Student: The target is a WYL domain-containing protein from Paenibacillus, possibly just one domain of it, and the binder is a nanobody of 121 residues.
Target sequence: MRNELEKRIGRVVTIIYADRRSGFTKRRIKLLGVEGNAVKAFCLERLAPRTFLLPSILAVEAYAPPAERRPRRESAGGYHALRR
Starting nanobody: QVQLQESGGGLVQAGGSLRLSCAASGRTDSIIVIGWFRQAPGTEREFVAAIFWISGRTYYADSVKGRFTISIDKAKNTVYLQMNSLKPEDTAVYYCAALAQTGPDETRLYWGQGTQVTVSS

Predicted starting complex, target first:
């Protein structure tokens, strides 16, 4: 997980996160840095800075921005960054 | 939509074991991740364990690592939480939760009703 996030600093990713209060969430974030167990990001859902706990990030994948989204569902979608 | 029904809670002595079940129904093919949260009276809800529906990858809170095991039976659409070496601190209502893909850019979180686990000393 750490290495996957560090490769993508400065990029937007989608994470699956286990939030103690909200439960499982899927969040779009711009990665700013990884410092110890703290993942510094800008959360696109809240339009605000947020720190995520590295152990609570369950998955990360590449995010395709929806800026040119068409009514049809064949636009370039998200891609799995953790594929092996 | 996804419906979740927990079972297997009860009263157990410290050091004992219980197995919780979460039966999923409806659009179970849409489930991304499913698992357990718990809440004791007067506390915040906390994460316990998760399993990814397709890959079977698992995650545990530090407080339960080595004592609890999450597993899935896809043929029964059922997730299990095997709880061993139970402590009074494990006393809580345990909730099953599932994050499902509901549209191309949309997900939804579904909760069960909860099942009580009480661990006596």
């Amino acid at each position: 997980m750490r290495n996957e996030l560090e490769k993508r600093i400065g990029r937007v990713v989608t994470i699956i996160y286990a939030d103690r209060r909200s439960g499982f969430t899927k969040r779009r974030i711009k990665l700013l840095g990884v410092e110890g167990n703290a993942v510094k990001a800008f959360c696109l859902e809240r339009l605000a800075p947020r720190t995520f706990l590295l152990p609570s990030i369950l998955a990360v994948e590449a995010y395709a921005p929806p800026a040119e989204r068409r009514p049809r569902r064949e636009s370039a979608g998200g891609y799995h960054a953790l594929r092996r | 939509q996804v419906q979740l029904q927990e079972s297997g809670g009860g009263l157990v002595q410290a050091g004992g074991s219980l197995r919780l079940s979460c039966a999923a129904s409806g659009r179970t093919d849409s489930i991304i991740v499913i698992g357990w949260f718990r809440q004791a009276p007067g506390t915040e809800r906390e994460f316990v364990a998760a399993i990814f529906w397709i890959s079977g990858r698992t995650y545990y809170a530090d407080s339960v690592k080595g004592r609890f095991t999450i597993s899935i039976d896809k043929a029964k659409n059922t997730v299990y939480l095997q709880m061993n070496s139970l402590k009074p601190e494990d006393t809580a209502v345990y909730y099953c939760a599932a994050l499902a893909q509901t549209g191309p850019d949309e997900t939804r979180l579904y909760w069960g009703q909860g099942t009580q686990v009480t661990v006596s000393s």
Where do they meet?

Tutor: Mainly at the target's strand residues Ile16, Ala18, Phe24, Thr25, Lys26, Leu58 and Ala59, and the loop from Arg20 to Gly23. All three nanobody CDRs and part of the framework take part. Numbering is sequential along each chain, with no antibody scheme. The structures and all effects on binding are a model's presumably reasonable guesses, not measurements.

Student: Does the replacement Gly35Arg in the binder's CDR1 tend to improve or spoil binding?

Tutor: It is predicted to spoil it badly. Gly35 only grazes target Phe24, and with arginine the complex cannot be modelled reliably. There is probably no room for a long, charged side chain. The starting design remains our template, the best design so far, on which each variant is built.

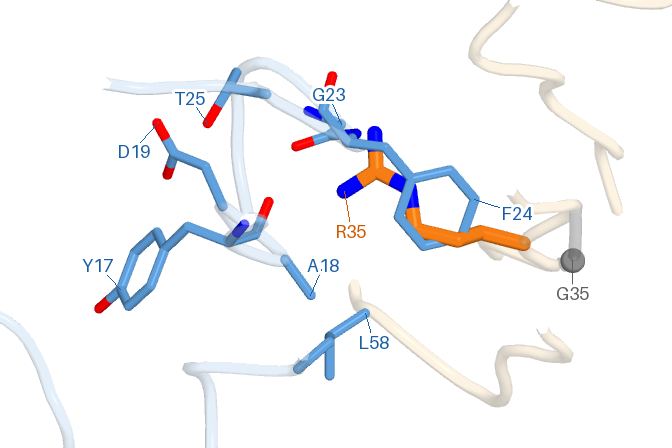
Gly35Arg laid onto the earlier pose near target Phe24 and Leu58, with the old residue gray, the new orange and the target's residues blue. Each close-up shows one of several predicted models, with close polar atoms joined by dashes; the text counts only contacts that most of the models share.

Student: Does Leu109Ser in CDR3 make the association less stable?

Tutor: No, the predicted association becomes more stable. Leucine rests against target Gly23 and Phe24, whereas serine hydrogen-bonds to the backbone of Ser22 and Phe24. The binder's Phe37 also gains contact with target Ala18, and its Trp111 with Ser22. A small hydroxyl side chain seems to suit this exposed backbone. This variant becomes the template.

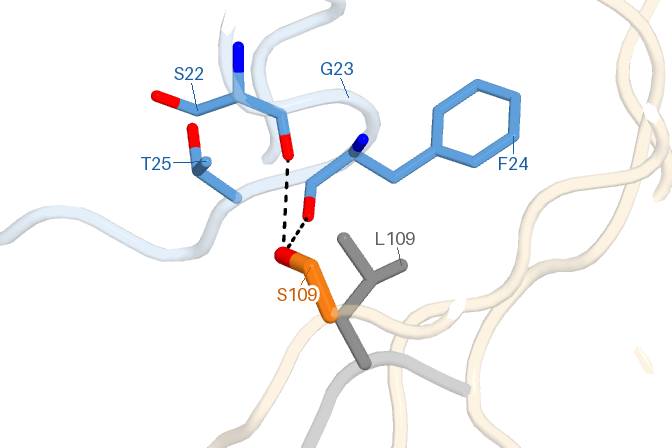
Leu109Ser beside target Ser22, Gly23, Phe24 and Thr25.

Student: Does Leu99Thr, also in CDR3, impair binding?

Tutor: Yes, modelled binding is impaired. Leu99 spans target Ile16, Phe24, Thr25 and Lys26, but threonine reaches only Phe24. A new contact between binder Phe37 and target Asp19 apparently cannot make up for the lost nonpolar coverage. Leu99 stays.

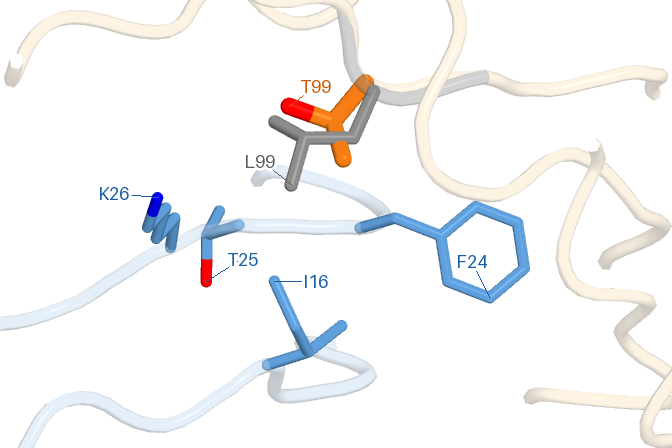
Leu99Thr with target Ile16, Phe24, Thr25 and Lys26.

Student: Would Leu99Gln together with Thr107Glu strengthen the grip?

Tutor: No, the predicted grip is much weaker. Glu107 keeps threonine's contact with target Lys26 and adds a salt bridge to it, but Gln99 loses touch with Ile16 and Lys26. A polar amide on a largely nonpolar patch may be the cost, though the two effects cannot be separated. Neither replacement is kept.

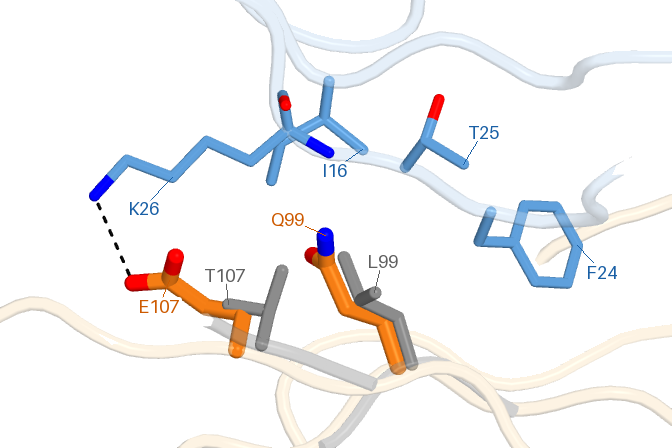
Leu99Gln and Thr107Glu near target Ile16, Phe24, Thr25 and Lys26.

Student: In which direction does Gly35Val push binding?

Tutor: Steeply downward, in the prediction. Valine presses on target Phe24, which glycine hardly meets, and the pose shifts. Binder Val33 trades Phe24 for Ile16, Phe37 leaves Ala18 and Gly23 for Leu58, and Phe52 picks up Glu61. Even a modest side chain seems to take up space that Phe24 needs, so Gly35 stays.

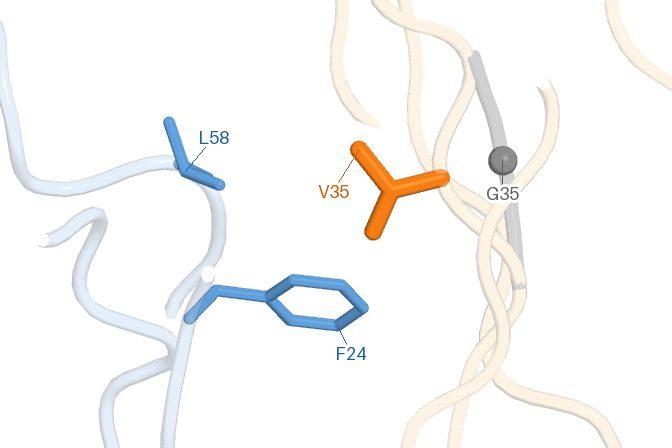
Gly35Val near target Phe24 and Leu58, with the old binder laid onto the new pose.

Student: Is binding enhanced by the variant with Ile34Tyr in CDR1 and Tyr59Trp in CDR2?

Tutor: No, it is predicted to be diminished. Position 34 only brushes target Phe24 with either residue. Trp59 still lies against target Leu58 but lacks tyrosine's hydrogen bond to that residue's backbone. The lost bond or the added bulk at either position could be responsible. The template is unchanged.

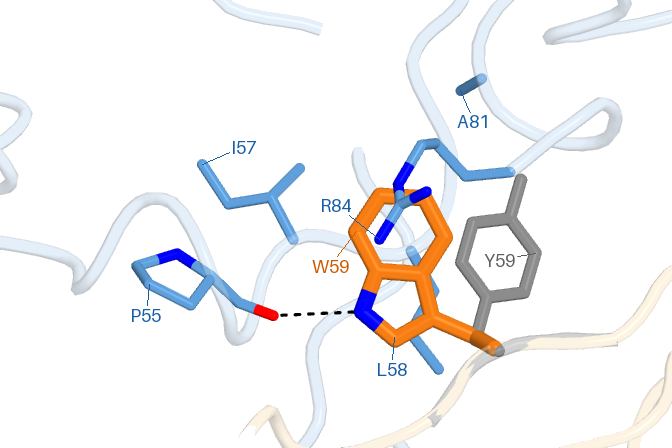
Tyr59Trp near target Pro55, Ile57 and Leu58, with the old binder laid onto the new pose.

Student: Does Tyr59Gln with Leu99Ile tend to help or hurt?

Tutor: It seems to do neither in the model. Gln59 keeps contact with target Leu58 but bonds to the backbone of Pro55 and Ile57 instead, while binder Arg57 takes up the bond to Leu58. Target Ile16 loses the binder's residue 99 and Phe52 but gains Val33, and Ser109 loses its bond to target Ser22. Gains and losses may simply cancel, and the template stands.

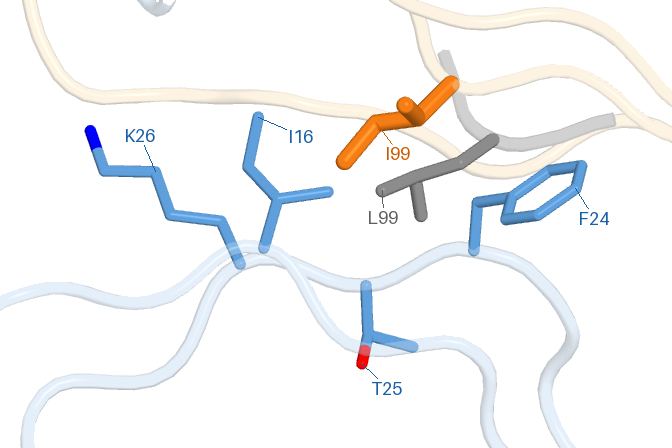
Leu99Ile against target Ile16, Phe24, Thr25 and Lys26.

Student: Do Ile34Arg and Gly35Asn together destabilize the association?

Tutor: Yes, it is expected to be far less stable. Both original residues lie at the fringe of target Phe24, and the variant yields no trustworthy pose. That fits the earlier trouble with side chains at 35, although Arg34 could also disturb the nanobody's fold. Both are discarded.

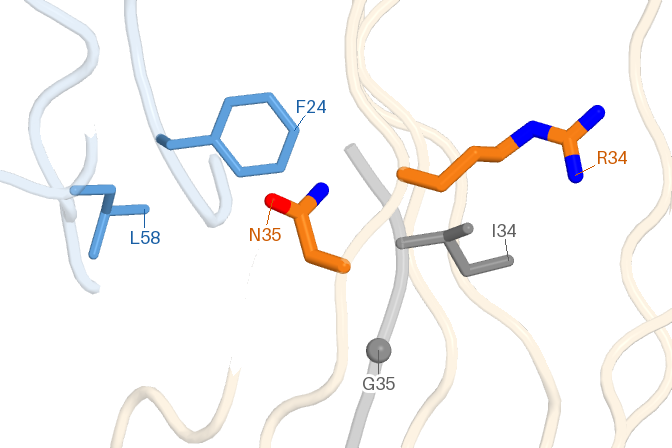
Gly35Asn and Ile34Arg with target Phe24 and Leu58.

Student: Does Leu99Glu impair binding?

Tutor: Yes, predicted binding is severely impaired. Glutamate still touches target Phe24 and Thr25 and hydrogen-bonds to the backbone of Lys26, but it gives up Ile16. Partly burying a charge on this patch probably costs more than the bond returns. We keep leucine.

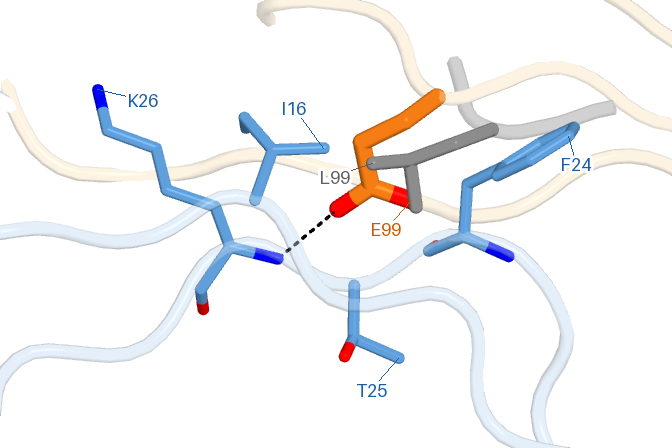
Leu99Glu beside target Ile16, Phe24, Thr25 and Lys26.

Student: Would Ala98Ser in CDR3 tighten the binder's hold?

Tutor: No, computed binding stays roughly where it was. Alanine and serine both make only glancing contact with target Phe24, and the hydroxyl finds no partner on the target. Ala98 remains.

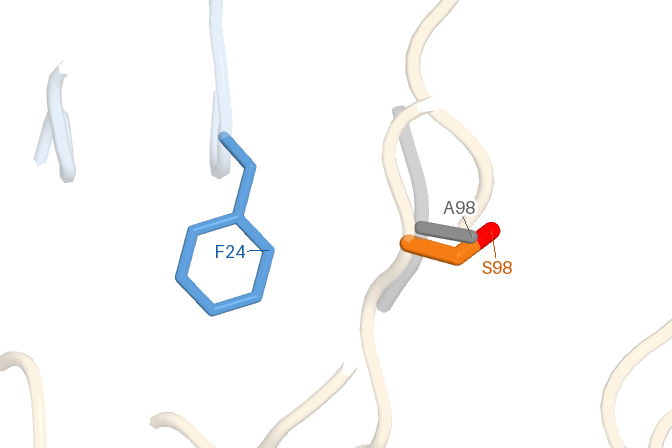
Ala98Ser near target Phe24.

Student: Which way do Asp29Ser and Tyr59Leu together push binding?

Tutor: Upward, according to the prediction. Position 29, in CDR1, has no lasting contact with the target before or after. Leu59 keeps the packing against target Leu58, and binder Arg57 supplies the backbone hydrogen bond that tyrosine used to make. That division of labor may explain the gain, but neither replacement can be credited alone. Both enter the template, joining Ser109.

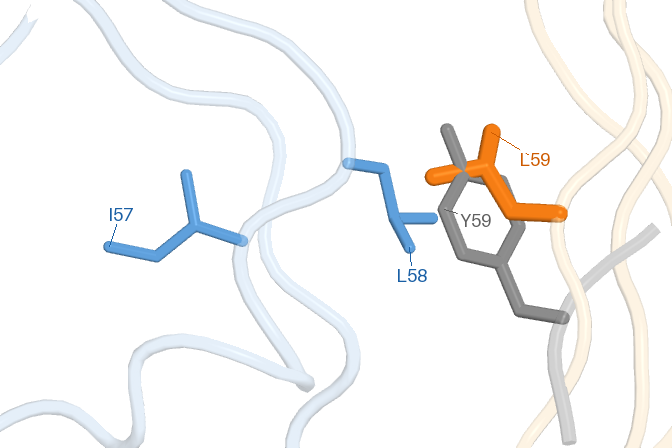
Tyr59Leu next to target Ile57 and Leu58.

Student: Is binding enhanced by Val33Ala in CDR1?

Tutor: No, modelled binding is diminished. Valine sits against target Phe24, while alanine makes no consistent contact. Trimming the side chain probably leaves a gap beside the aromatic ring, so Val33 is retained.

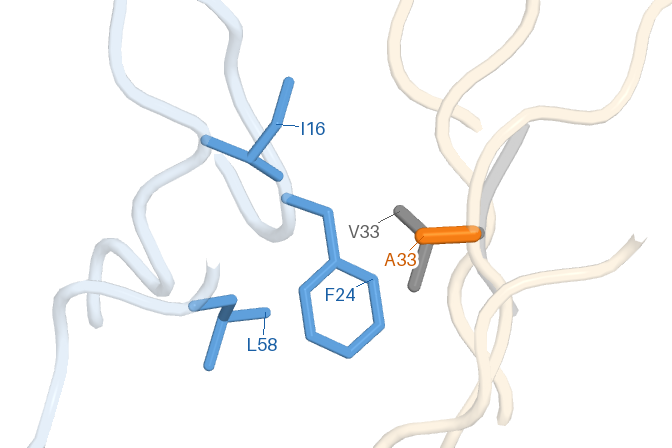
Val33Ala with target Ile16, Phe24 and Leu58.

Student: Does Arg57Phe in CDR2, with Ala97Lys in CDR3, tend to improve or spoil binding?

Tutor: It is predicted to spoil it greatly, and no dependable pose emerges. A phenylalanine side chain cannot make arginine's hydrogen bond to target Leu58, and lysine brings length and charge to where little Ala97 meets target Phe24. Either could be enough, and neither is carried forward.

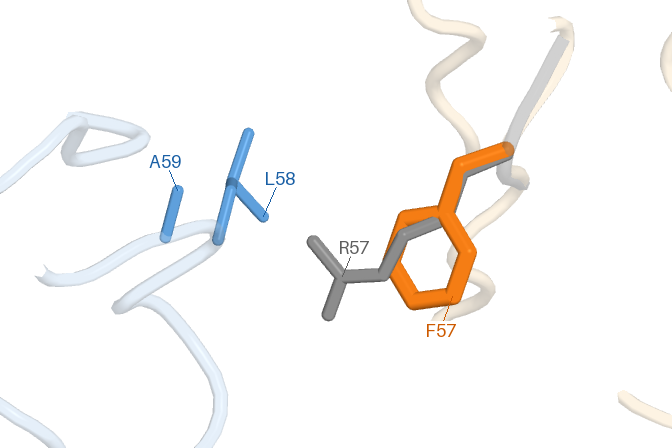
Arg57Phe laid onto the earlier pose, near target Leu58 and Ala59.

Student: Does Ile34Ala with Leu99Met make the association less stable?

Tutor: No, predicted stability is about the same. Position 34 stays marginal to target Phe24. Methionine covers Ile16, Phe24 and Thr25, as leucine does in this template, and also reaches Lys26. Another sizable nonpolar side chain appears able to do leucine's job, but the template does not change.

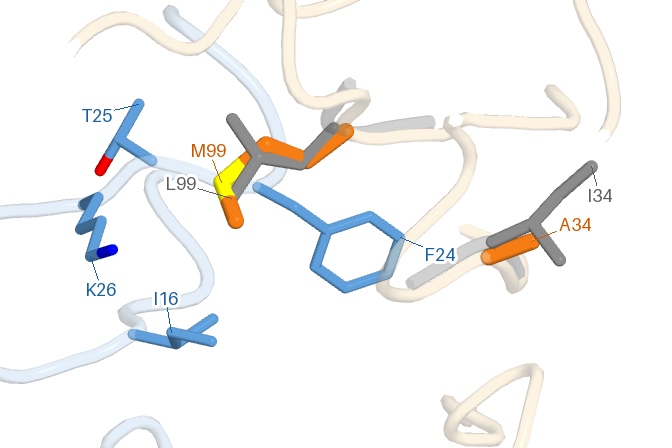
Leu99Met and Ile34Ala with target Ile16, Phe24, Thr25 and Lys26.

Student: Does Ile54Val in CDR2 impair binding?

Tutor: No, binding is left intact in the model. Neither residue stays in contact with the target, so losing a methyl group presumably matters little. Ile54 stays.

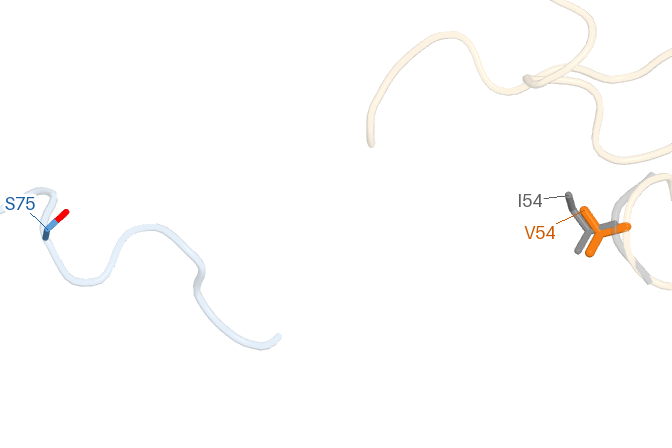
Ile54Val, shown with target Ser75.

Student: Would Ile32Leu in CDR1 strengthen the grip?

Tutor: No, the expected grip is much as before. Isoleucine only skims target Ile16, and leucine loses even that, which suggests the contact contributes little. The replacement is not adopted.

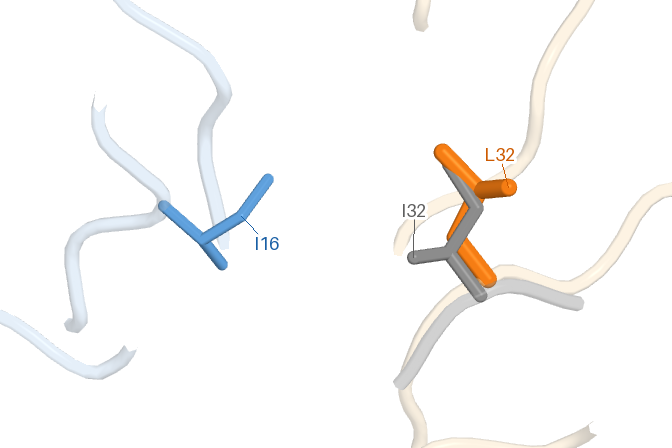
Ile32Leu near target Ile16.

Student: In which direction does Ile34Ala push binding on its own?

Tutor: Nowhere; predicted binding stays put. Both residues scarcely touch target Phe24. This also suggests that Leu99Met was close to neutral in the earlier pair, with no large effects cancelling. The template keeps Ile34.

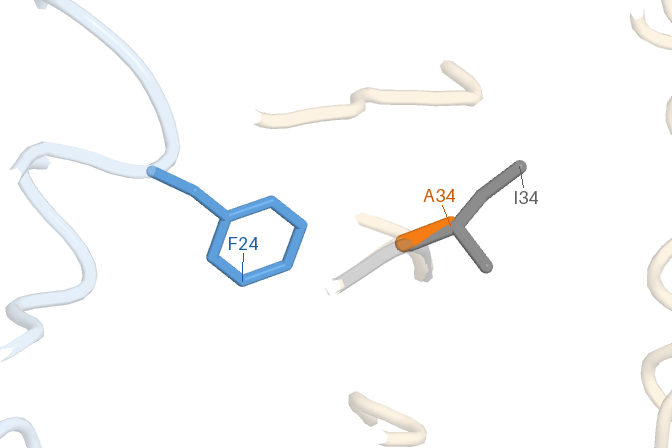
Ile34Ala near target Phe24.

Student: Is binding enhanced by Val33Trp with Arg57Met?

Tutor: No, it is predicted to be greatly diminished, with no reliable pose. Tryptophan may be too large for valine's place against target Phe24, and methionine's side chain cannot replace the hydrogen bond to Leu58. We cannot tell which matters more, and both are dropped.

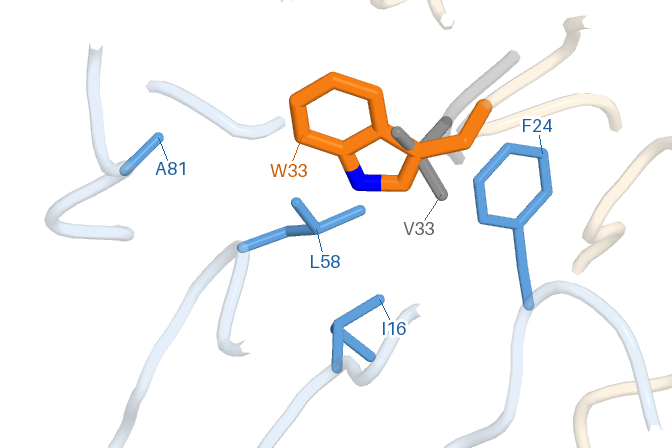
Val33Trp among target Ile16, Phe24, Leu58 and Ala81.

Student: Does Phe52Leu in CDR2, with Gly103Ile in CDR3, tend to improve or spoil binding?

Tutor: The prediction is that it spoils it. Phe52 covers target Ile16, Leu58 and Ala59, whereas leucine only brushes the last two. Target Leu58 also exchanges binder Phe47 for Ala50. Position 103 makes no regular contact either way, so the lost ring is the likelier cause, though replacing glycine could alter the loop. The template stands.

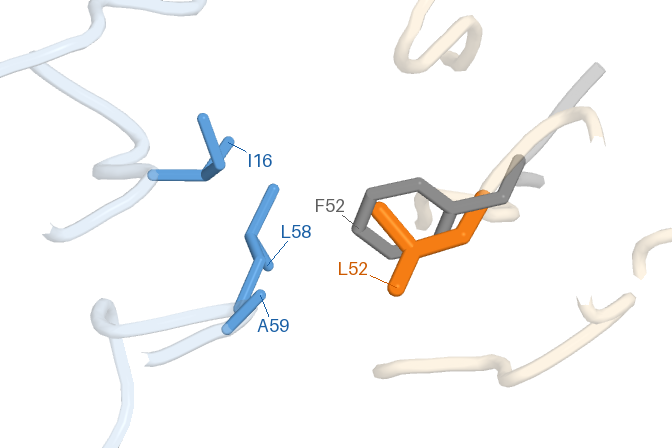
Phe52Leu with target Ile16, Leu58 and Ala59.

Student: Which design comes out best overall?

Tutor: The one carrying Asp29Ser, Tyr59Leu and Leu109Ser. It is predicted to bind far better than the starting design, and its interface is modelled with confidence.
Final nanobody: QVQLQESGGGLVQAGGSLRLSCAASGRTSSIIVIGWFRQAPGTEREFVAAIFWISGRTLYADSVKGRFTISIDKAKNTVYLQMNSLKPEDTAVYYCAALAQTGPDETRSYWGQGTQVTVSS

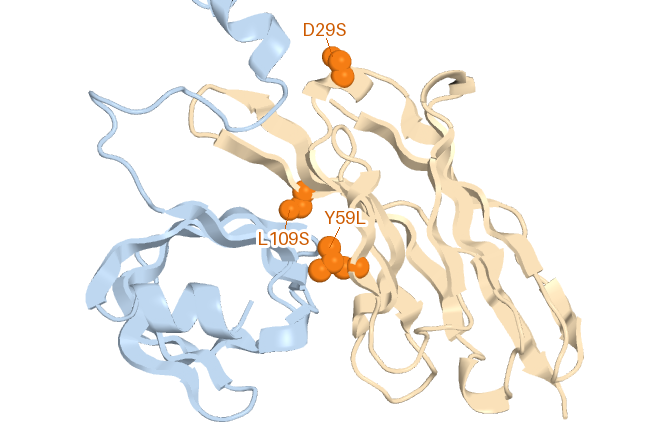
The whole final complex, with the target pale blue, the binder pale orange and the side chains that differ from the start as orange spheres.

Student: What does this target want from a binder?

Tutor: The predictions favor a fitted nonpolar pocket around target Phe24, lined by the binder's Val33, Phe37, Phe47, Ala50, Ala97 and Leu99. Glycine at 35 seems to leave the ring room, and valine fits at 33. Position 99 favors a sizable nonpolar side chain: leucine or methionine, and perhaps isoleucine. Beside this pocket, the favored arrangement has an aromatic residue at binder position 52 over target Ile16, Leu58 and Ala59, with binder Leu59 against Leu58.

Polar groups do best in the models at the edges, where they meet target backbone: binder Ser109 at Ser22 and Phe24, and binder Arg57 at Leu58. Conservative changes at binder positions 32, 54 and 98, or alanine at 34, make little predicted difference. The predictions argue against adding a side chain at 35, shrinking 33 or putting polar or charged residues at 99, even when a new hydrogen bond comes with them. Less certainly, because these replacements came in pairs, they also disfavor bulk at 33 or 97, a smaller residue at 52 and the loss of Arg57.